Substitutions in a minibinder against ferrous iron transport protein A

An arginine stands out on one strand of ferrous iron transport protein A from Enterococcaceae, a long, charged side chain in a stretch that also carries valine, alanine and leucine. That strand and the helices nearby formed the site for a 68-residue minibinder.

Target sequence (possibly one domain of the protein): MLTLESAKVNQTYIVEELHAEGDLKRHLTDLGMKKKAKVALIVLNRDSGIVSFSHSRVALDRSILRLISISEIEEDTENWQVLNDLKVGEMGRVIAIHGTGAIKRRLMDMGITRGTEIYIRKTAPLGDPIEINLRGYELTLRKSEAELVLVTPLNEEKEHEK

Starting binder: QNPPSRRTYAYFFGPGGVLVGEFSYDEDQPNPELREKNKQEFIKRIKDYVKKNPSMKKMADLMIKQLQ

Predicted structure:
């Protein structure tokens, strides 16, 4: 079973279950670590890691990371497009980044990683650059960068009435 | 104070899952100079915590690195 100890750094996952007990379970739950929460492991070293979700960063011993079961965010690979093709006001979830080397590393360092939700805020009149929002902050991308980011569109998924 | 703002939290759990340190600061402070001051005070509080709790040094250093 996949846990936060085995997670890829800076990749967003869904919490499936806390195998913690007692006060630890209560504390983590109170912080928002519960089933369906989106979570990322942002640092991992030999003894410990830092987990980020929403407004919290939590330093946990490595043994505690093993108690947090996660799943990869499911992506509809039949319905993907490049980030550059999203319109202003639309949102997508990152599936992958094409390319290699420095540009891929830079995009990932900016937080553009698998599972990240990206909102298109503005585009310049000629479609370049593109202003986006992710994880609560704004970034500007060149068209050439946005064309390397594959997303699945997020349309009416969260609180629609069906 | 203004409407609910985003706060950054740092929690330190020791062996056995015991909460041993809890810190936060207002990261949505609109004045960038005050926001940076709040961040540096938050970092200082974590550093002071390590002086009293040397066993948590590795976790605290990781947290501070992530904030800088």
């Amino acid at each position: 079973m996949l846990t936060l100890e085995s997670a890829k750094v800076n990749q967003t996952y869904i919490v499936e279950e806390l195998h913690a007990e007692g006060d630890l379970k209560r504390h983590l739950t109170d912080l928002g670590m519960k089933k369906k929460a989106k979570v990322a492991l942002i640092v991992l070293n030999r003894d410990s890691g830092i987990v980020s979700f929403s407004h919290s960063r939590v330093a946990l011993d490595r043994s505690i990371l093993r108690l947090i079961s996660i799943s990869e965010i499911e992506e509809d690979t039949e319905n993907w497009q490049v980030l550059n093709d999203l319109k202003v006001g639309e949102m997508g979830r990152v599936i992958a980044i094409h390319g290699t080397g420095a540009i891929k590393r830079r995009l990932m360092d900016m937080g553009i990683t698998r599972g990240t939700e990206i909102y298109i805020r503005k585009t310049a009149p000629l479609g370049d650059p593109i202003e986006i929002n992710l994880r609560g902050y704004e970034l500007t991308l060149r068209k050439s960068e946005a064309e390397l980011v594959l997303v699945t569109p997020l349309n009416e998924e969260k609180e629609h009435e069906k | 104070q203004n409407p609910p703002s985003r706060r950054t939290y740092a929690y330190f759990f020791g062996p056995g899952g015991v909460l041993v340190g809890e810190f936060s600061y207002d990261e949505d402070q609109p004045n960038p100079e005050l926001r940076e001051k709040n961040k540096q005070e938050f970092i200082k509080r974590i550093k002071d915590y390590v002086k009293k709790n040397p066993s948590m040094k590795k976790m605290a250093d990781l947290m501070i690195k992530q904030l800088q």

All structures and binding changes here came from computer prediction, not from experiments. Each variant was made from the running best and compared with it, and every substitution was in the binder. The starting design had no reliably placed complex.

The first variant combined A10L and F13Y in the binder's first strand with L67F in its second helix, and predicted binding was reduced. Neither design docked convincingly, so there were no contacts to explain the drop. The start remained the running best.

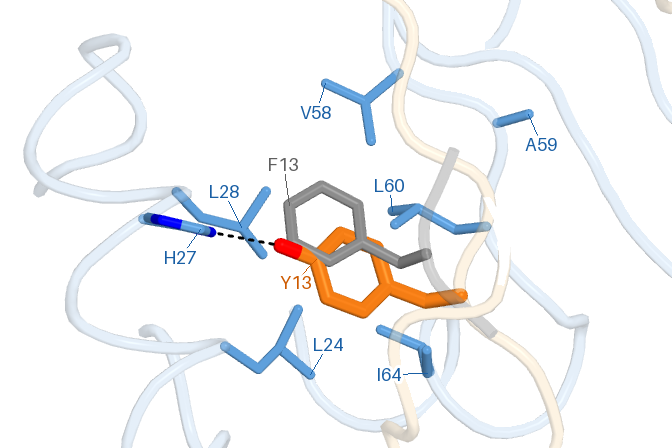
F13Y near target L24, H27, L28 and V58, with the old side chain gray, the new one orange and target residues blue. Throughout, dashed lines are the polar contacts of just the one model drawn; the discussion ignores those that don't recur across predictions.

M59K, in the second helix, was predicted to boost binding. A well-defined complex now appeared, with the lysine lying against target S48, A59 and D61 and forming a salt bridge to D61. That charge pairing, unavailable to methionine, probably helped fix the binder in place. This variant became the running best.

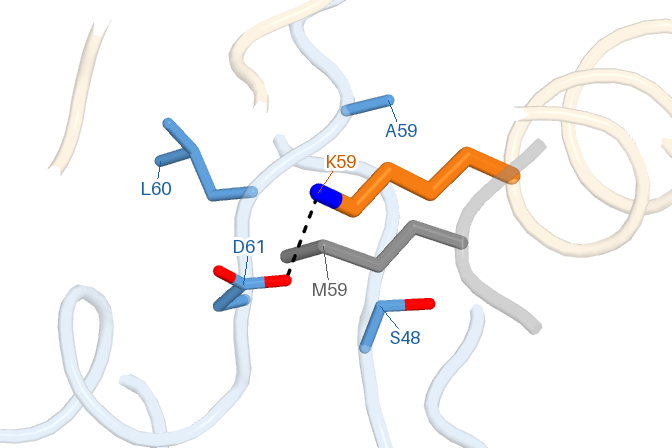
M59K with target S48, A59, L60 and D61.

F13W, in the first strand, underperformed badly in silico. The phenylalanine had nestled among target L24, H27, L28, L31, V58 and L60, a largely hydrophobic patch, while its backbone hydrogen-bonded to target A59. With tryptophan the docking became uncertain, perhaps because the larger ring did not fit.

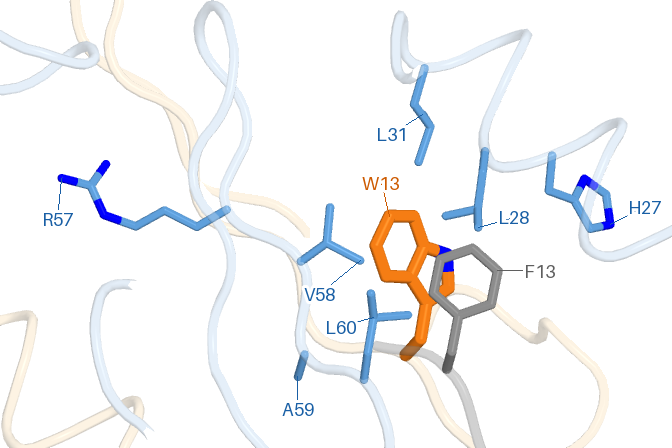
F13W laid onto the earlier pose, near target H27, L28, L31 and V58.

With Y11F, in the same strand, predicted binding was essentially unchanged. Both rings touched target L31, S56 and V58, and both backbones paired with target R57 and A59, so the hydroxyl seemed dispensable. The running best kept its tyrosine.

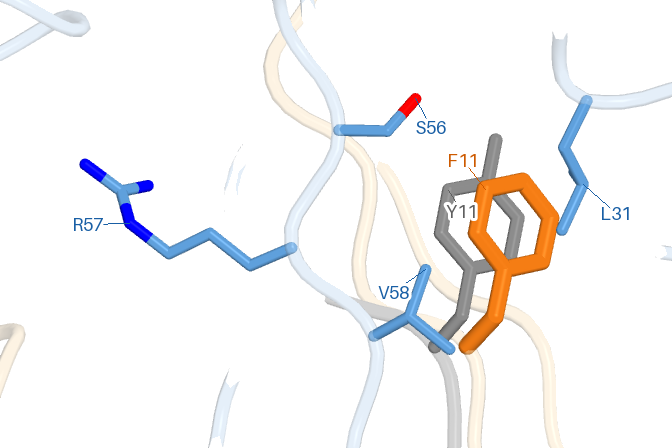
Y11F with target L31, S56, R57 and V58.

F13M, D28N and L67N together were predicted to diminish binding. Methionine covered most of the hydrophobic patch but missed target L24. The neutral N28, in a loop, gave up the aspartate's salt bridge to target R121, and N67 traded packing on target R57 for a hydrogen bond. The cost could not be assigned to any one substitution.

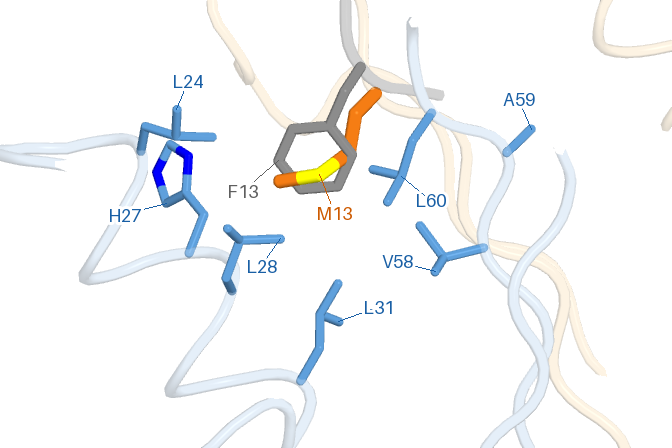
F13M with target L24, H27, L28, L31 and V58.

R35E, in the first helix, sharply reduced predicted binding. The arginine, though close to the positive target R121, had formed a salt bridge with target E131 and rested on E138. The variant had no dependable pose, plausibly because glutamate repelled those acidic neighbors.

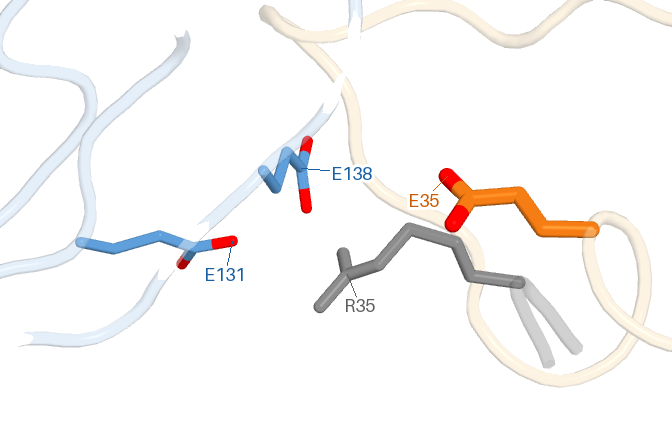
R35E laid onto the earlier pose, near target E131 and E138.

The combination of P4I, D28M and L62S underperformed by a wide margin in silico. Binder P4, in a loop, had touched target Y119, D28 had paired with target R121, and L62, in the second helix, had leaned on target V43, N45 and I50. No settled complex remained. Losing a salt bridge and shrinking a hydrophobic contact could both have contributed.

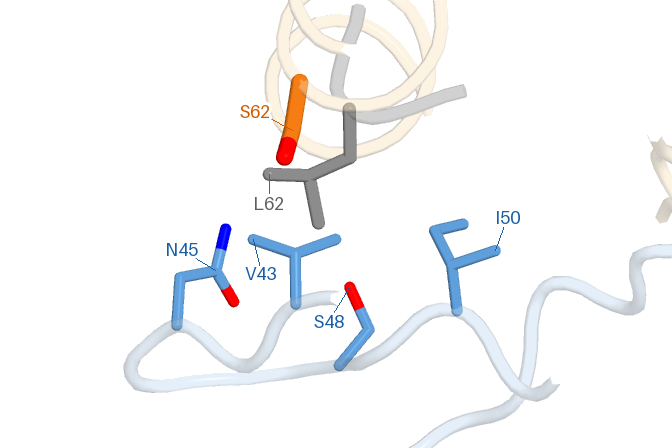
L62S laid onto the earlier pose, near target V43, N45, S48 and I50.

Y11F, F13D and R45K, made together, were predicted to boost binding greatly, and the binder shifted on the target. D13 made no lasting contact, having left the hydrophobic patch, and F11 moved from target L31, S56 and V58 onto A59. Binder Y9 lost its backbone bonds to target H55 and R57, while binder R7 arrived at target H55 and S56. Position 45, in the first helix, had no stable contact before or after.

The strand seemed to have slid along its partner. Since Y11F alone had been neutral, a reasonable guess is that aspartate, which is costly to bury, encouraged the move, but no variant tested F13D alone. All three substitutions passed into the running best.

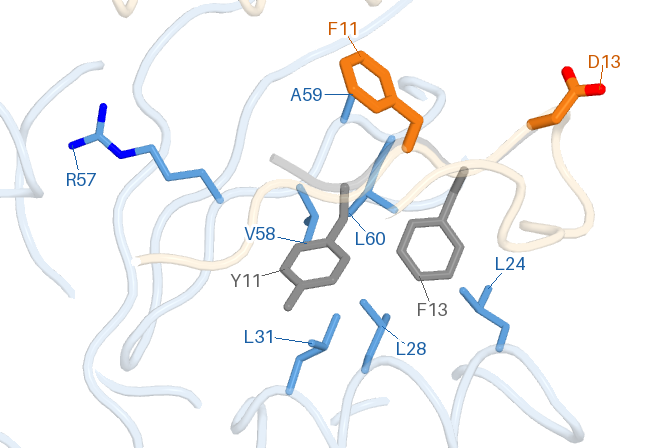
F13D and Y11F with target L24, L28, L31, V58 and A59.

G17L, K59L and Q66Y as a group reduced predicted binding steeply, and the pose moved again. Loop residue G17 had grazed target L24 and I64, whereas leucine held no contact. L59 still touched target A59 and L60 but could not form the salt bridge to D61. In the second helix, Y66 kept the glutamine's contacts with target I50 and R57 and reached I42, but lost a backbone hydrogen bond to Y137. The missing polar links may have outweighed the added packing.

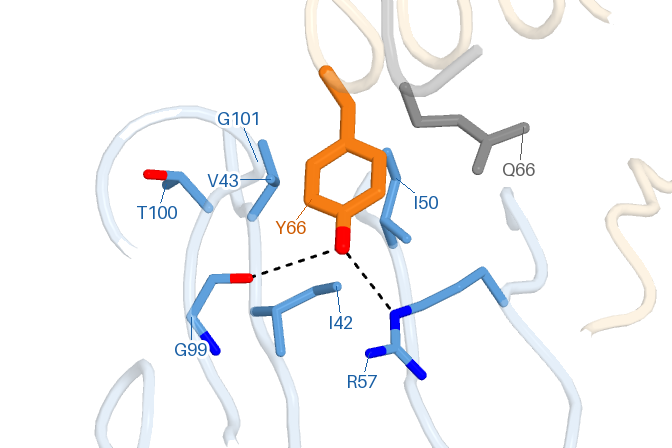
Q66Y with target I42, V43, I50 and R57.

P3E, Q66Y and L67M also underperformed heavily in silico. Loop position 3 was uninvolved either way, and M67 lost the leucine's faint touch on target Y137. Y66 added packing on target I42 and V43 but again lacked the bond to Y137, and binder R7 came away from target H55, S56 and R57. The recurrence of Q66Y cast suspicion on it without proving it responsible.

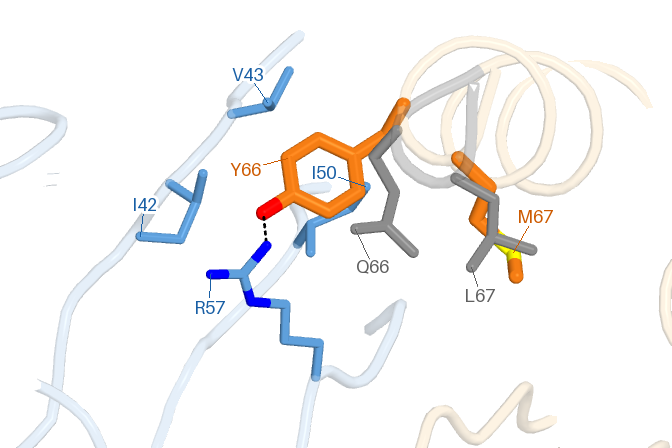
Q66Y and L67M with target I42, V43, I50 and R57, the old binder laid onto the new pose.

R35K was predicted to diminish binding severely. In the running best, the arginine had formed salt bridges with target E131 and E138, and lysine held on to neither. Charge alone therefore seemed insufficient, and arginine's reach and broad hydrogen-bonding tip may have mattered.

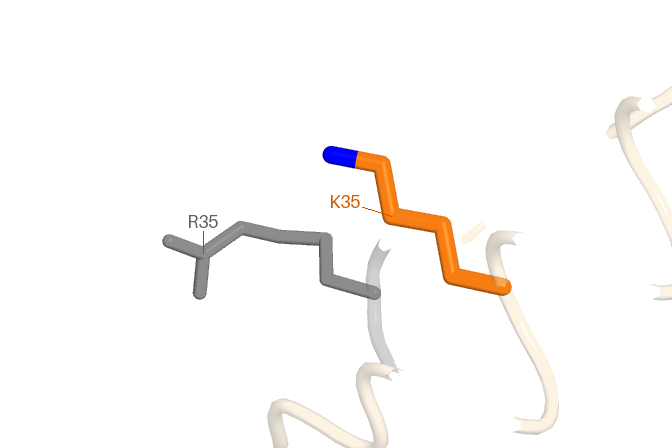
R35K, the old binder laid onto the new pose, with no target residue close enough to draw.

For Y9W, in the first strand, predicted binding fell a long way. Like tyrosine, tryptophan lay against target R57, and it also reached T100. However, binder Q66 lost both its packing and its hydrogen bond with R57, suggesting that the bigger ring disturbed the arrangement around that arginine.

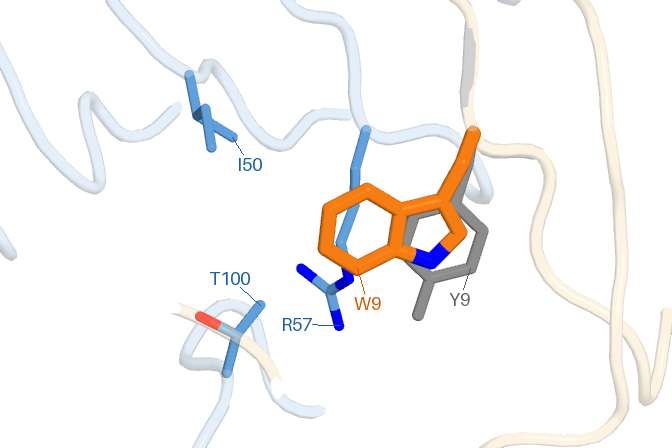
Y9W with target I50, R57 and T100, the old binder laid onto the new pose.

R7Y, in the same strand, strongly underperformed in silico. Despite the like charge of target R57, the arginine had lain along H55, S56 and R57 and hydrogen-bonded to the backbone of target R135. Tyrosine retained only H55, and binder K58 lost a salt bridge to target D47. A rigid ring was probably a poor substitute for a long, flexible hydrogen-bond donor.

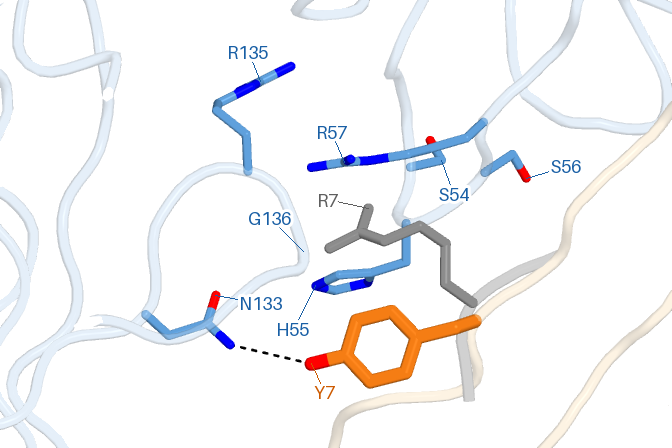
R7Y with target H55, S56, R57 and R135.

With M56K, in a loop, predicted binding was improved. Methionine had made no persistent contact, whereas lysine joined binder K59 in pairing with target D61. The new salt bridge apparently outweighed binder D13 coming near that same negative charge and binder R7 leaving target S56 and R57. This variant took over as the running best.

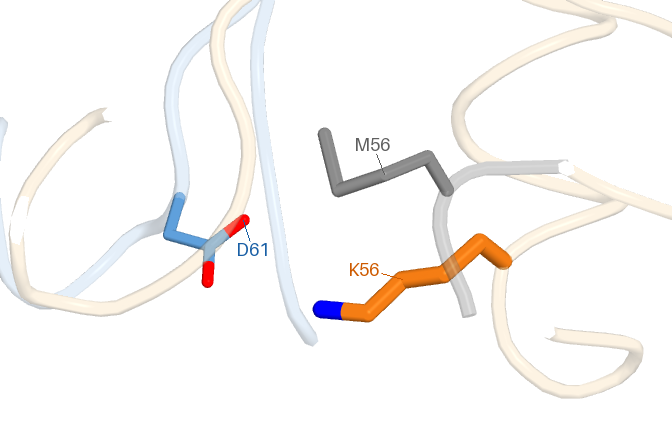
M56K with target D61, the old binder laid onto the new pose.

E22N, in the second strand, was predicted to diminish binding. Glutamate had hydrogen-bonded to target H27, which the shorter, neutral asparagine apparently could not hold. The backbone bond between binder G14 and target D61 also disappeared.

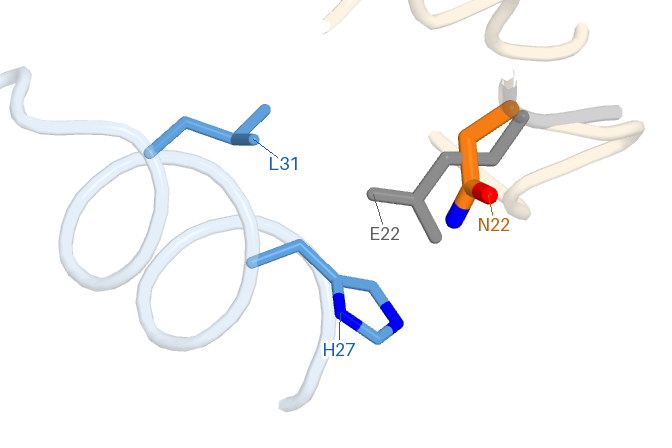
E22N with target H27 and L31.

D13I reduced predicted binding drastically. The aspartate's only interaction had been a seemingly unfavorable approach to target D61, yet isoleucine left the binder without a credible placement. The contacts did not explain this.

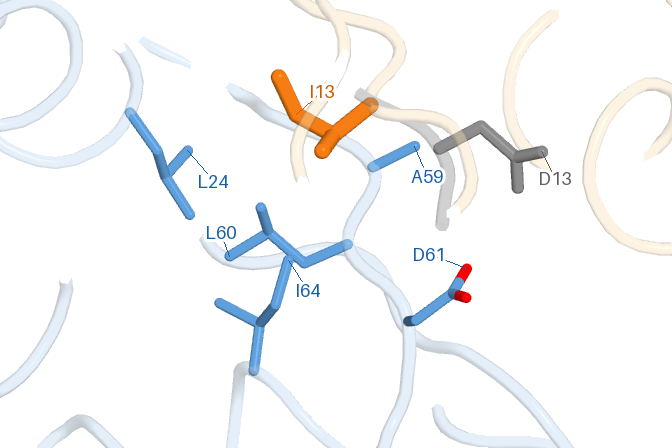
D13I laid onto the earlier pose, near target L24, A59, L60 and D61.

D13F, restoring the original residue, likewise fell far behind in silico. It removed the like-charge approach to target D61 but gave no trustworthy complex, although phenylalanine had suited the earlier pose. Possibly a hydrophobic residue here drew the strand toward its old alignment and left the two arrangements competing.

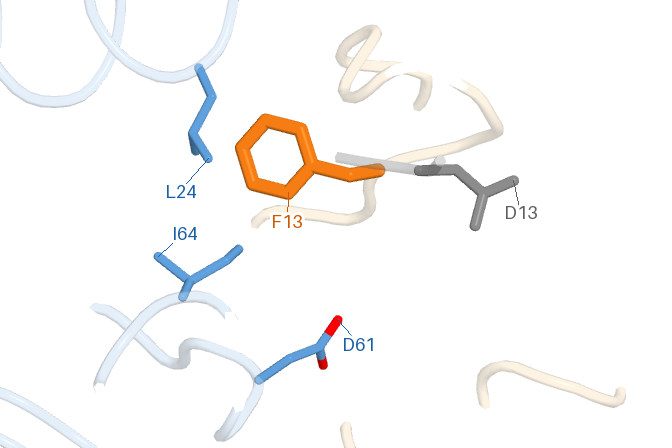
D13F with target L24, D61 and I64.

F11S was predicted to diminish binding markedly. The ring had rested on target A59, and with serine the docking became unreliable. A small polar residue may have supplied too little packing, or supported the binder's strand less well.

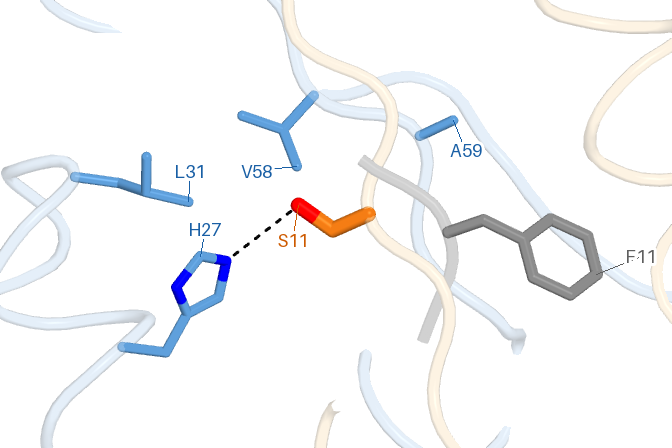
F11S with target H27, L31, V58 and A59.

The best design overall was the M56K variant, which also carried Y11F, F13D, R45K and M59K. It far outperformed the start in silico, with a confidently modelled interface.

Final binder: QNPPSRRTYAFFDGPGGVLVGEFSYDEDQPNPELREKNKQEFIKKIKDYVKKNPSKKKKADLMIKQLQ

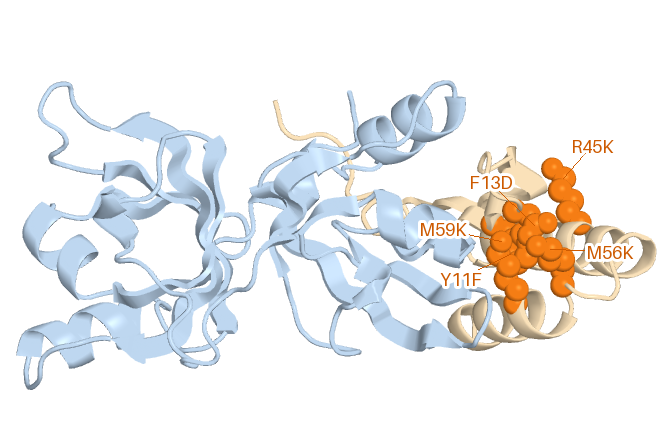
The whole final complex, with the target pale blue, the binder pale orange and side chains that differ from the start as orange spheres.

The predictions favored a binder strand pairing backbone to backbone with target H55, R57 and A59, here through binder T8, A10 and F12. In the final model, F12 occupied the patch of target L24, H27, L28, V58 and L60 once held by F13. They also favored a ring at binder position 11 over target A59, and hydrophobic L62 and M63 against target I50 and its neighbors. Around this core, the preferred residues were lysines at binder positions 56 and 59 for target D61, glutamate at 22 for target H27, and Y9 and Q66 beside target R57.

The predictions argued against hydrophobic replacements for binder D13, serine at 11, tryptophan at 9 and, less certainly, tyrosine at 66. They also favored keeping the binder's arginines at 7 and 35, although neither was among the final model's steady contacts.